# Design review: a minibinder for an actinomycete sucrase ferredoxin

## The starting design

The starting design is an 84-residue, three-helix minibinder directed at a sucrase ferredoxin from Actinomycetes. All structures and effects on binding described here come from computation, not experiment.

Target sequence: MTVRCSVASEQRGEPLAGTASTVRHFLLLEDPGPWGPEILRSQRLPGPVREPLLHWHRELGVRPLLIRRPGRYLTGPRRVFVINARYGWCETTTVDNLAEVAQFDLDGIVGGAGVGLSAHHEPVLLVCTHGRHDACCAERGRPLAAAIAARWPDLTWESSHLGGDRFAANLLVMPQAHSYGRLTPDEAPDVVADHLAGLLTLPHYRGHCTVPWPEQAAEHALRERLGLREVDAVRVQRLRRDGTLFSVTLSAEGRTYRVDVRHQARPPELLTCHSTVPSGAVNYDLVALTRLN

Starting binder: MKIKYKGKTVEELEKEFADALKKKGIDPNEDRQFIEIIEIFPQAMLGLNIELEQIKSEEEKKEFAKKKDEVIKEFYEKLKKLLK

The predicted pose of the binder on its target:
């Protein structure tokens, strides 16, 4: 029996908020595919780049992703993006062969240093379409990518696995790494247009990848309570953990708030379309929201 | 299933490092770096368990076991760095 993980997640009412993977650095490598289940061990990557990619991932927290244009065109040199989501920048270049990426020097990226490529000031829109990783990503992601590319062809890329397959279709907006889920092709143009104008669409917003899940959940709860859509309207000041209770101090509109969320393990469920063994996802449920001043 | 590294469970390692932070005058309940490490590790383990279900061959299972050990080692090394 084939279970669509995205449909099951919707039917059980699983929250989107506070579910974005915590990743602060990305390396995007253009490759038209086809993509295997796991990109770091894929034959698509030249041998010389494999160990540098593993090193950067392990030591510097750089998440590698394969990207491609919707329709899988490769009409010239391969695009490479280096993204520091923590500091909000993107640098880019083109290479004739991905083996050239092994020569990059990313050592300063954790501290915010540029990597010696050209500054890229436009957003990069990533839609997960990695079907060999999860069928829901391909089934829901391809129409989403096409709808977004119809309006922003220069900004839009399909990407390999982003996490959160059960929330497909997923969109990640770079360089700041804001994550959206359960987007449909009909909704996407307005969501993207609002985001490019600096406004989050909260019903689809999973969180900011640069912060841990309890901060994402707390920020989302405050934004919903106060109707705060502007991307920079909320700033996290402090995180406290007491067992399963997380107290997040946030500032917004000149005031300070404490949002208490509780780590809650969900009943085991099938979390991907290919899973045959239930696993327990985690949510951070709102306990209290208190204005401090 | 209990995951162990050097004979200790993840929970035992968390407590050991929390106690060590306290001895250095750092409150582990308010240390963002410690909290992030503790919150990220279950995400990584969940992803690996999902990957395991997609593996069919014995050769791939051996490579997966090495990957699992690497993730556990990375968790431990991040905690060690925090104490330095």
């Amino acid at each position: 029996m084939t279970v669509r993980c995205s449909v099951a997640s919707e039917q059980r009412g699983e929250p989107l908020a506070g579910t974005a993977s915590t990743v602060r650095h990305f390396l995007l490598l253009e490759d038209p595919g086809p993509w295997g289940p796991e990109i770091l061990r894929s034959q698509r990557l030249p041998g010389p780049v494999r160990e540098p990619l593993l090193h950067w991932h392990r030591e510097l927290g750089v998440r590698p992703l394969l990207i491609r244009r919707p329709g899988r065109y490769l009409t010239g040199p391969r695009r490479v993006f280096v993204i520091n989501a923590r500091y909000g920048w993107c640098e880019t270049t083109t290479v004739d062969n991905l083996a050239e990426v092994a020569q990059f020097d990313l050592d300063g990226i954790v501290g915010g240093a540029g990597v010696g490529l050209s500054a890229h000031h436009e957003p990069v829109l990533l839609v997960c379409t990695h079907g060999r990783h999860d069928a829901c990503c391909a089934e829901r992601g391809r129409p989403l990518a096409a709808a977004i590319a119809a309006r922003w062809p220069d900004l839009t890329w399909e990407s390999s696995h982003l996490g959160g397959d059960r929330f497909a279709a997923n969109l990640l907006v770079m360089p700041q790494a804001h994550s959206y889920g359960r987007l449909t092709p009909d909704e996407a143009p307005d969501v993207v247009a609002d985001h490019l104008a600096g406004l989050l669409t909260l019903p689809h917003y999973r969180g900011h990848c640069t912060v841990p899940w309890p901060e994402q959940a707390a920020e989302h709860a405050l934004r919903e309570r106060l109707g705060l859509r502007e991307v920079d309207a909320v700033r996290v000041q402090r995180l406290r953990r007491d067992g399963t209770l997380f107290s997040v101090t946030l500032s917004a509109e000149g005031r300070t708030y404490r949002v208490d969320v509780r780590h809650q393990a969900r009943p085991p469920e099938l979390l991907t379309c290919h899973s045959t063994v239930p696993s327990g996802a985690v949510n951070y449920d709102l306990v209290a929201l208190t204005r401090l001043n | 299933m209990k995951i162990k590294y050097k004979g200790k469970t993840v929970e035992e390692l968390e407590k050991e490092f929390a106690d060590a932070l306290k001895k250095k005058g750092i409150d582990p309940n308010e240390d963002r770096q410690f909290i992030e490490i503790i919150e990220i590790f279950p995400q990584a383990m969940l992803g690996l368990n999902i990957e395991l279900e997609q593996i069919k061959s014995e050769e791939e299972k051996k490579e997966f076991a090495k990957k699992k050990d690497e993730v556990i080692k990375e968790f431990y090394e991040k905690l060690k760095k925090l104490l330095k």

The binder's second helix makes most of the contacts, passing the target's Arg24, Trp213, Phe246 and Tyr284. The loop before it lies against the target strand carrying Arg238, Arg240 and Arg241, which form salt bridges with acidic binder residues. The third helix reaches the target's Arg58 and Glu59.

## Asn29 to Lys, Glu70 to Gln

In silico, swapping Asn29 to Lys and Glu70 to Gln should raise affinity. Loop residue 29 keeps its backbone hydrogen bond to the target's Arg241, and the lysine adds a salt bridge to target Asp242, though it also nears the like-charged Arg240. In the third helix, Gln70 still touches target Arg58 but loses the salt bridge. Neither swap can be credited alone, and the pair becomes the running best.

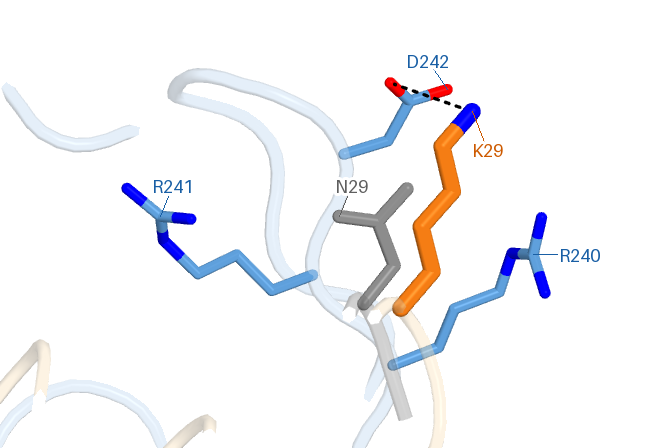
Asn29 to Lys beside target Arg240, Arg241 and Asp242, with the old side chain gray, the new one orange and target residues blue. These views use one predicted model apiece and draw its polar contacts as dashes; the text follows the consensus of the predictions, so the two can differ.

## Lys29 to Asn, Pro42 to Tyr

The mutant with Lys29 to Asn and Pro42 to Tyr is predicted to stabilize binding. Restoring asparagine gives up the bridge to target Asp242 but removes a positive charge from beside Arg240. Tyr42 only grazes target Arg241, so contacts explain little, although replacing a proline may steady the second helix. The running best now carries Tyr42 and Gln70.

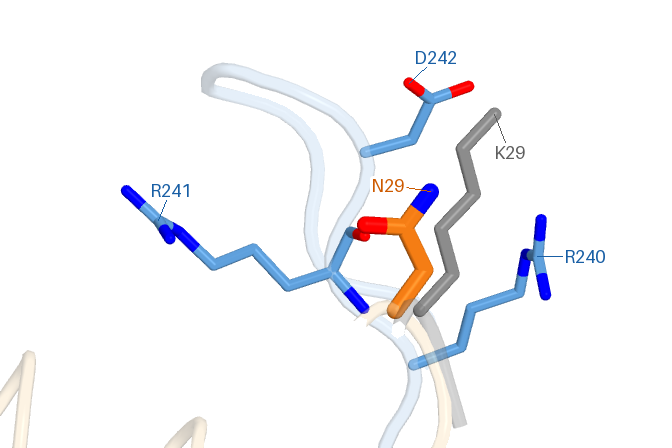
Lys29 to Asn beside target Arg240, Arg241 and Asp242.

## Glu30 to Asp, Glu39 to Lys

Relative to the running best, the mutant with Glu30 to Asp and Glu39 to Lys is predicted to bind far worse. Loop residue Glu30 had bridged the target's Arg238 and Arg240, while Glu39, in the second helix, touched target Phe246 and hydrogen-bonded to Tyr284. The mutant cannot be placed reliably. A shorter acid and a reversed charge near the target's arginines are both plausible causes.

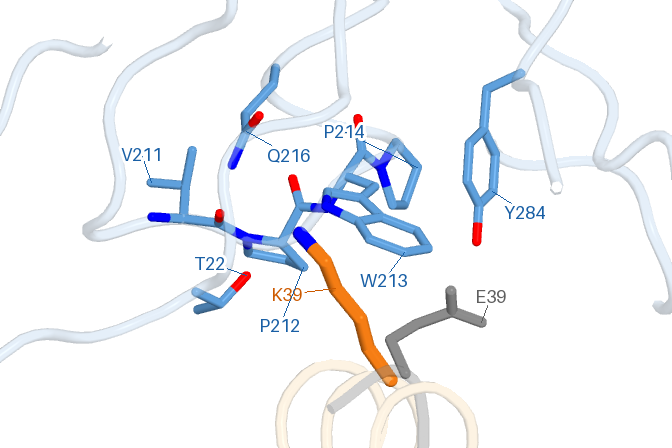
Glu39 to Lys, overlaid on the earlier pose, near target Pro212, Trp213, Pro214 and Tyr284.

## Arg32 to Asp, Lys56 to Thr

With Arg32 to Asp and Lys56 to Thr, predicted affinity is lost. Arg32, early in the second helix, had formed a salt bridge with the target's Glu215, whereas aspartate merely brushes target Leu239. Loop residue 56 makes no lasting contact in either form, so the lost bridge is the likelier cause.

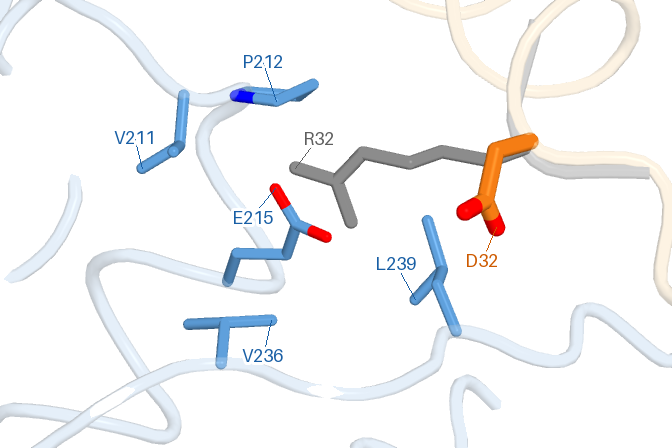
Arg32 to Asp near target Pro212, Glu215 and Leu239.

## Glu36 to Phe, Ile38 to Val

Swapping Glu36 to Phe and Ile38 to Val is computed to be unfavorable. Both lie in the second helix. Phe36 rests against the target's Thr22, Arg24 and Pro212 but cannot reproduce the glutamate's salt bridge to Arg24. Residue 38 only skims target Arg241 either way. The ring apparently does not repay the lost charge pair, though the swaps are not separated.

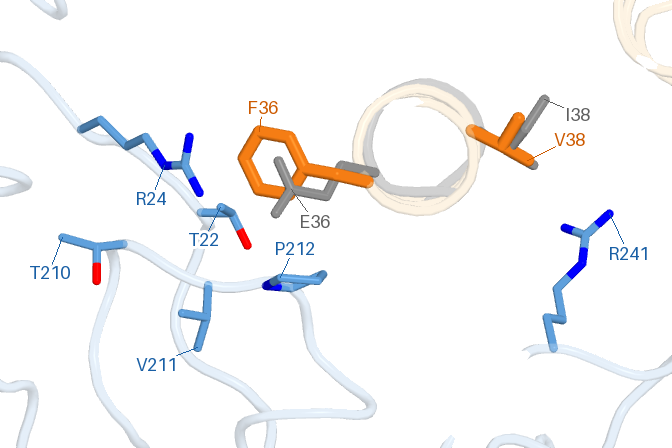
Glu36 to Phe and Ile38 to Val, with target Thr22, Arg24, Pro212 and Arg241.

## Arg32 to Asp, Glu39 to Ser

Given Arg32 to Asp and Glu39 to Ser, the mutant is expected to fall far short of the running best. The bridge to target Glu215 disappears again, and Ser39 loses the hydrogen bond to target Tyr284 and hardly reaches Phe246. The binder's Asp27 and Lys81 also lose salt bridges. Since the earlier Asp32 mutant suffers less, serine probably adds a cost by leaving this site underfilled.

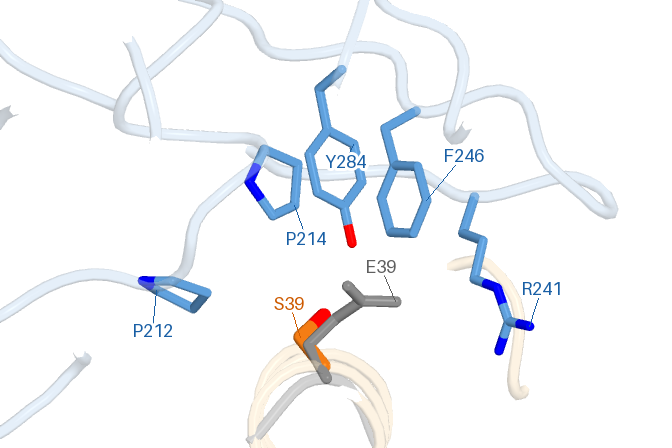
Glu39 to Ser among target Pro212, Pro214, Arg241, Phe246 and Tyr284.

## Asn29 to Trp, Ile35 to His

In silico, Asn29 to Trp with Ile35 to His should lower affinity sharply. Asn29 had hydrogen-bonded to the target's Arg241 through its backbone, and Ile35, in the second helix, lay against target Leu239, Arg240 and Arg241. No trustworthy complex emerges. A bulky loop residue or a polar ring replacing a hydrophobic contact could each disturb the fit.

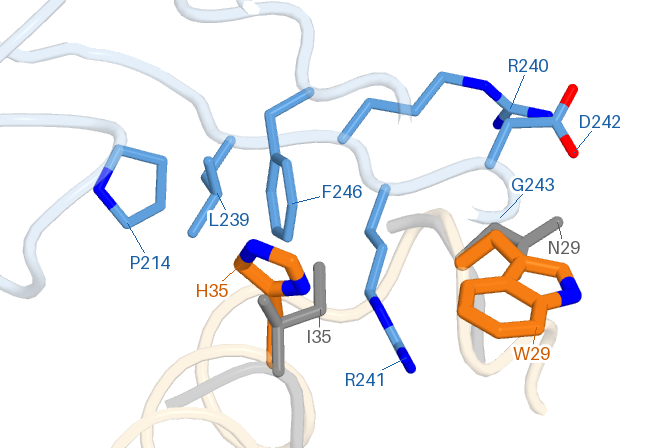
Asn29 to Trp and Ile35 to His, overlaid on the earlier pose, beside target Leu239 to Gly243 and Phe246.

## Gln43 to Arg, Leu46 to His

The modelled verdict on Gln43 to Arg and Leu46 to His is that they stabilize binding. Midway along the second helix, Arg43 gives up the glutamine's hydrogen bonds to target Thr22, stays against Trp213 and reaches Val282. Leu46 had only slight contact with the target, whereas His46 meets its Ala265 and Gly280 and hydrogen-bonds to the Arg266 backbone.

The pose shifts too, bringing binder Ile35 onto target Phe246 and giving binder Glu39 a hydrogen bond to target His263. The benefit may therefore be spread along the helix. Both swaps join the running best.

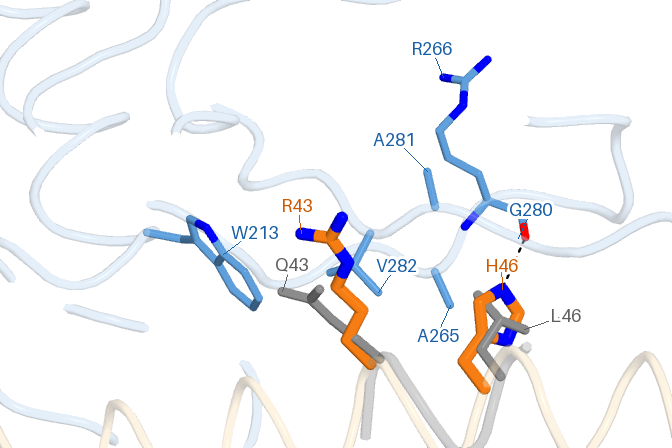
Gln43 to Arg and Leu46 to His, with the old binder overlaid on the new pose, near target Trp213, Ala265, Arg266, Gly280 and Val282.

## Glu14 to Asp, Ile50 to Glu

Relative to the running best, the mutant with Glu14 to Asp and Ile50 to Glu is predicted to bind worse. Asp14, in the first helix, keeps the salt bridge to target Arg241. Ile50, late in the second helix, had covered the target's Pro268, Pro278 and Ser279, but glutamate retains only Pro268. Binder His46 also loses its hydrogen bond. A charge seems poorly suited to this proline-rich patch.

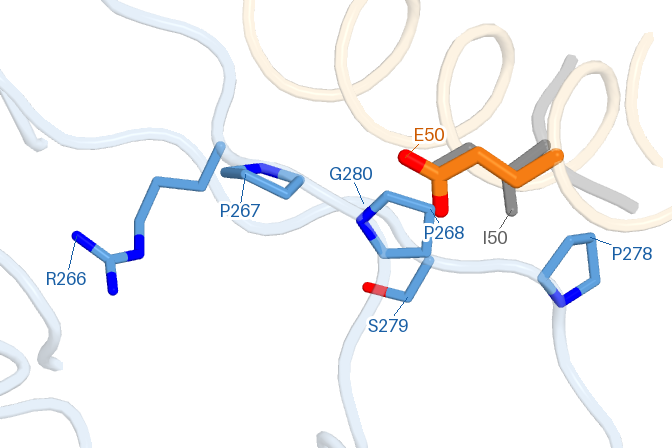
Ile50 to Glu against target Pro268, Pro278 and Ser279.

## Glu14 to Asp, Ile40 to Gln

As a result of Glu14 to Asp and Ile40 to Gln, predicted affinity is gained. Asp14 again bridges target Arg241, and Gln40, in the second helix, touches target Trp213 as isoleucine did. Elsewhere, binder Asn29 and Ile38 gain contact with target Arg241, while binder Glu39 loses a salt bridge to it. These contacts offer no clear explanation. Both swaps enter the running best, and Asp14's presence here points to Glu50 as the previous mutant's problem.

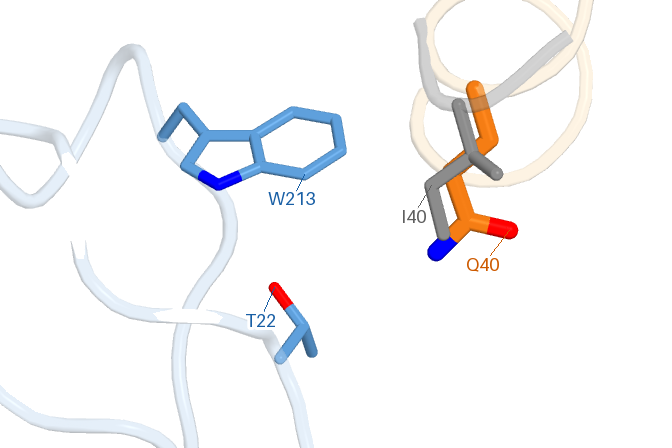
Ile40 to Gln beside target Thr22 and Trp213.

## Glu36 to Asn, Glu39 to Phe

Swapping Glu36 to Asn and Glu39 to Phe has essentially no computed effect. Asn36 exchanges the salt bridge with target Arg24 for a hydrogen bond to Thr22. Phe39 loses the hydrogen bonds to target His263 and Tyr284 but lies against Arg241, Phe246 and His263. New contacts may offset the lost ones, and the running best stays unchanged.

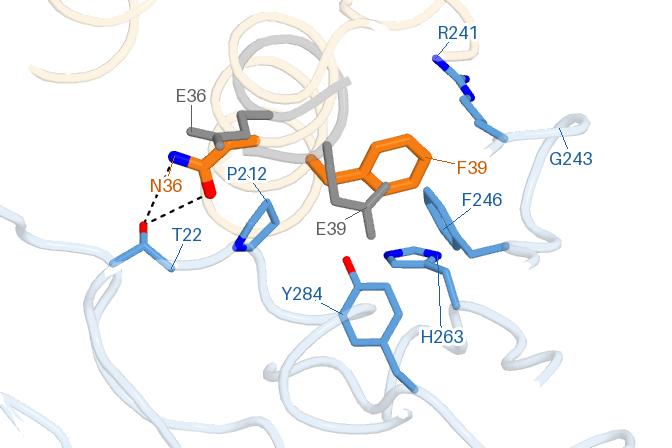
Glu39 to Phe and Glu36 to Asn, with target Thr22, Pro212, Arg241, Phe246, His263 and Tyr284.

## Glu39 to Arg, Glu51 to Lys

Given Glu39 to Arg and Glu51 to Lys, the mutant is expected to bind far more weakly than the running best. It finds no dependable placement. Glu51, late in the second helix, had only grazed target Val277, whereas Glu39 had hydrogen-bonded to target His263 and Tyr284. The reversal at 39 is thus the stronger suspect.

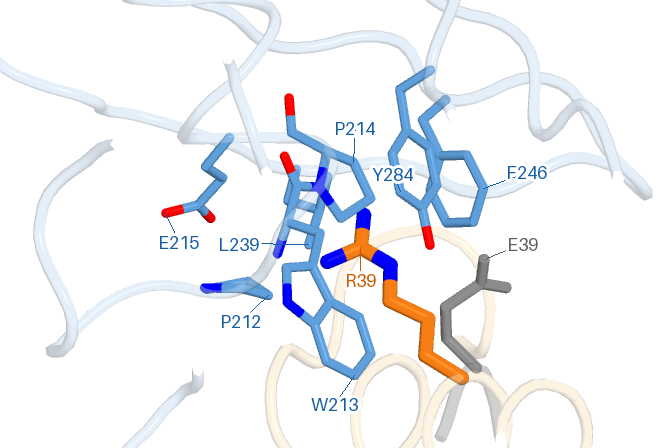
Glu39 to Arg, overlaid on the earlier pose, near target Trp213, Phe246 and Tyr284.

## Asn29 to Gln, Glu39 to Arg

In silico, Asn29 to Gln with Glu39 to Arg should greatly lower affinity. Again the pose is too uncertain to read. Gln29 is a conservative change beside the target's Arg240 and Arg241, and this is the third mutant to lose its placement with a basic residue at 39. Repulsion from target Arg241 or crowding near Phe246 could be responsible.

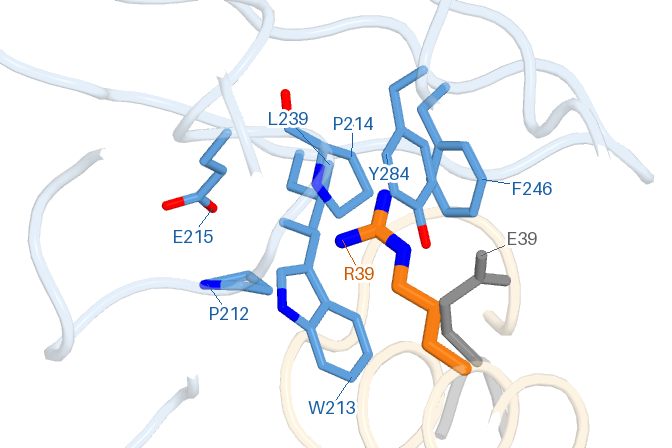
Glu39 to Arg, overlaid on the earlier pose, with target Pro214, Leu239, Phe246 and Tyr284.

## Arg43 to Gln, Gln54 to Asn

The combination of Arg43 to Gln and Gln54 to Asn is predicted to destabilize binding. Gln43 still touches the target's Trp213 and Val282, but trades the arginine's hydrogen bond with Tyr284 for one to the Val282 backbone. Asn54, near the end of the second helix, keeps target Pro278 and adds Val277. Contacts do not clearly explain the loss, though it fits a preference for arginine at 43.

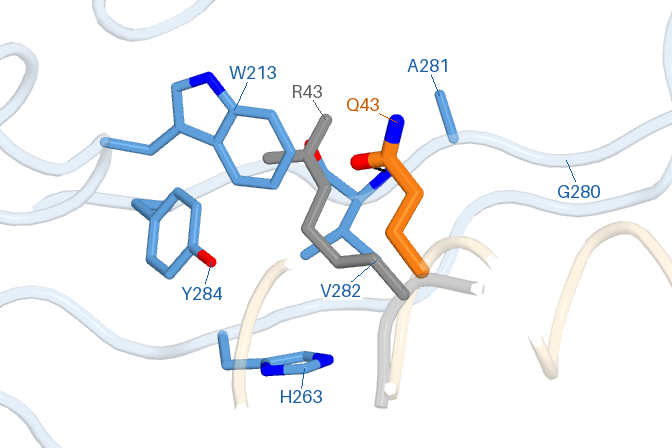
Arg43 to Gln among target Trp213, Ala281, Val282 and Tyr284.

## Glu39 to Thr, Lys81 to Tyr

Relative to the running best, the mutant with Glu39 to Thr and Lys81 to Tyr is expected to bind about the same. Thr39 keeps contact with target Phe246 but loses both hydrogen bonds. Tyr81, in the third helix, drops the salt bridge to target Glu59. Neither interaction appears essential, and threonine's methyl group may supply contact that serine lacked. The swaps are not kept.

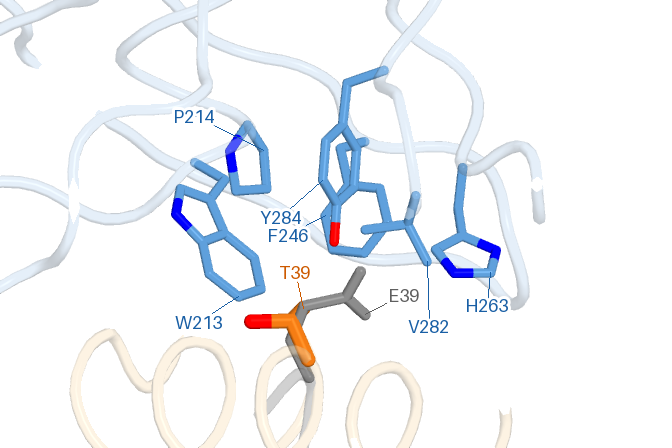
Glu39 to Thr near target Phe246, His263 and Tyr284.

## The best design

The best design is the one obtained with Glu14 to Asp and Ile40 to Gln, and it also carries Tyr42, Arg43, His46 and Gln70. It is predicted to bind far better than the start, with a confidently modelled interface.

Final binder: MKIKYKGKTVEELDKEFADALKKKGIDPNEDRQFIEIIEQFYRAMHGLNIELEQIKSEEEKKEFAKKKDQVIKEFYEKLKKLLK

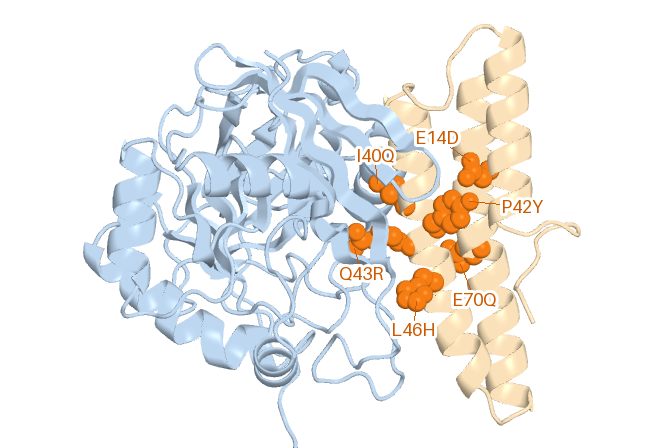
The final complex, with the target pale blue, the binder pale orange and side chains that differ from the start as orange spheres.

## What this target wants

The predictions favor acidic binder residues at 14, 27 and 30 facing the target's Arg240 and Arg241, with Asn29 making a backbone hydrogen bond alongside. Along the second helix, they favor Arg32 opposite target Glu215, a hydrophobic Ile35 against Leu239 and Phe246, and Glu36 opposite Arg24, where a hydrogen-bonding asparagine may substitute. Farther along, the preferred residues are Gln40 and Arg43 on the target's Trp213, His46 at its Arg266 backbone, and a nonpolar Ile50 on Pro268 and Pro278.

Binder position 39 appears to need good contact with target Phe246 more than a negative charge, since glutamate, phenylalanine and threonine all seem acceptable. The predictions argue most consistently against lysine or arginine there. They also disfavor serine at 39, acids at 32 and 50, phenylalanine at 36, and Trp29 combined with His35. Because every mutant carries two swaps, each single-position preference remains an inference.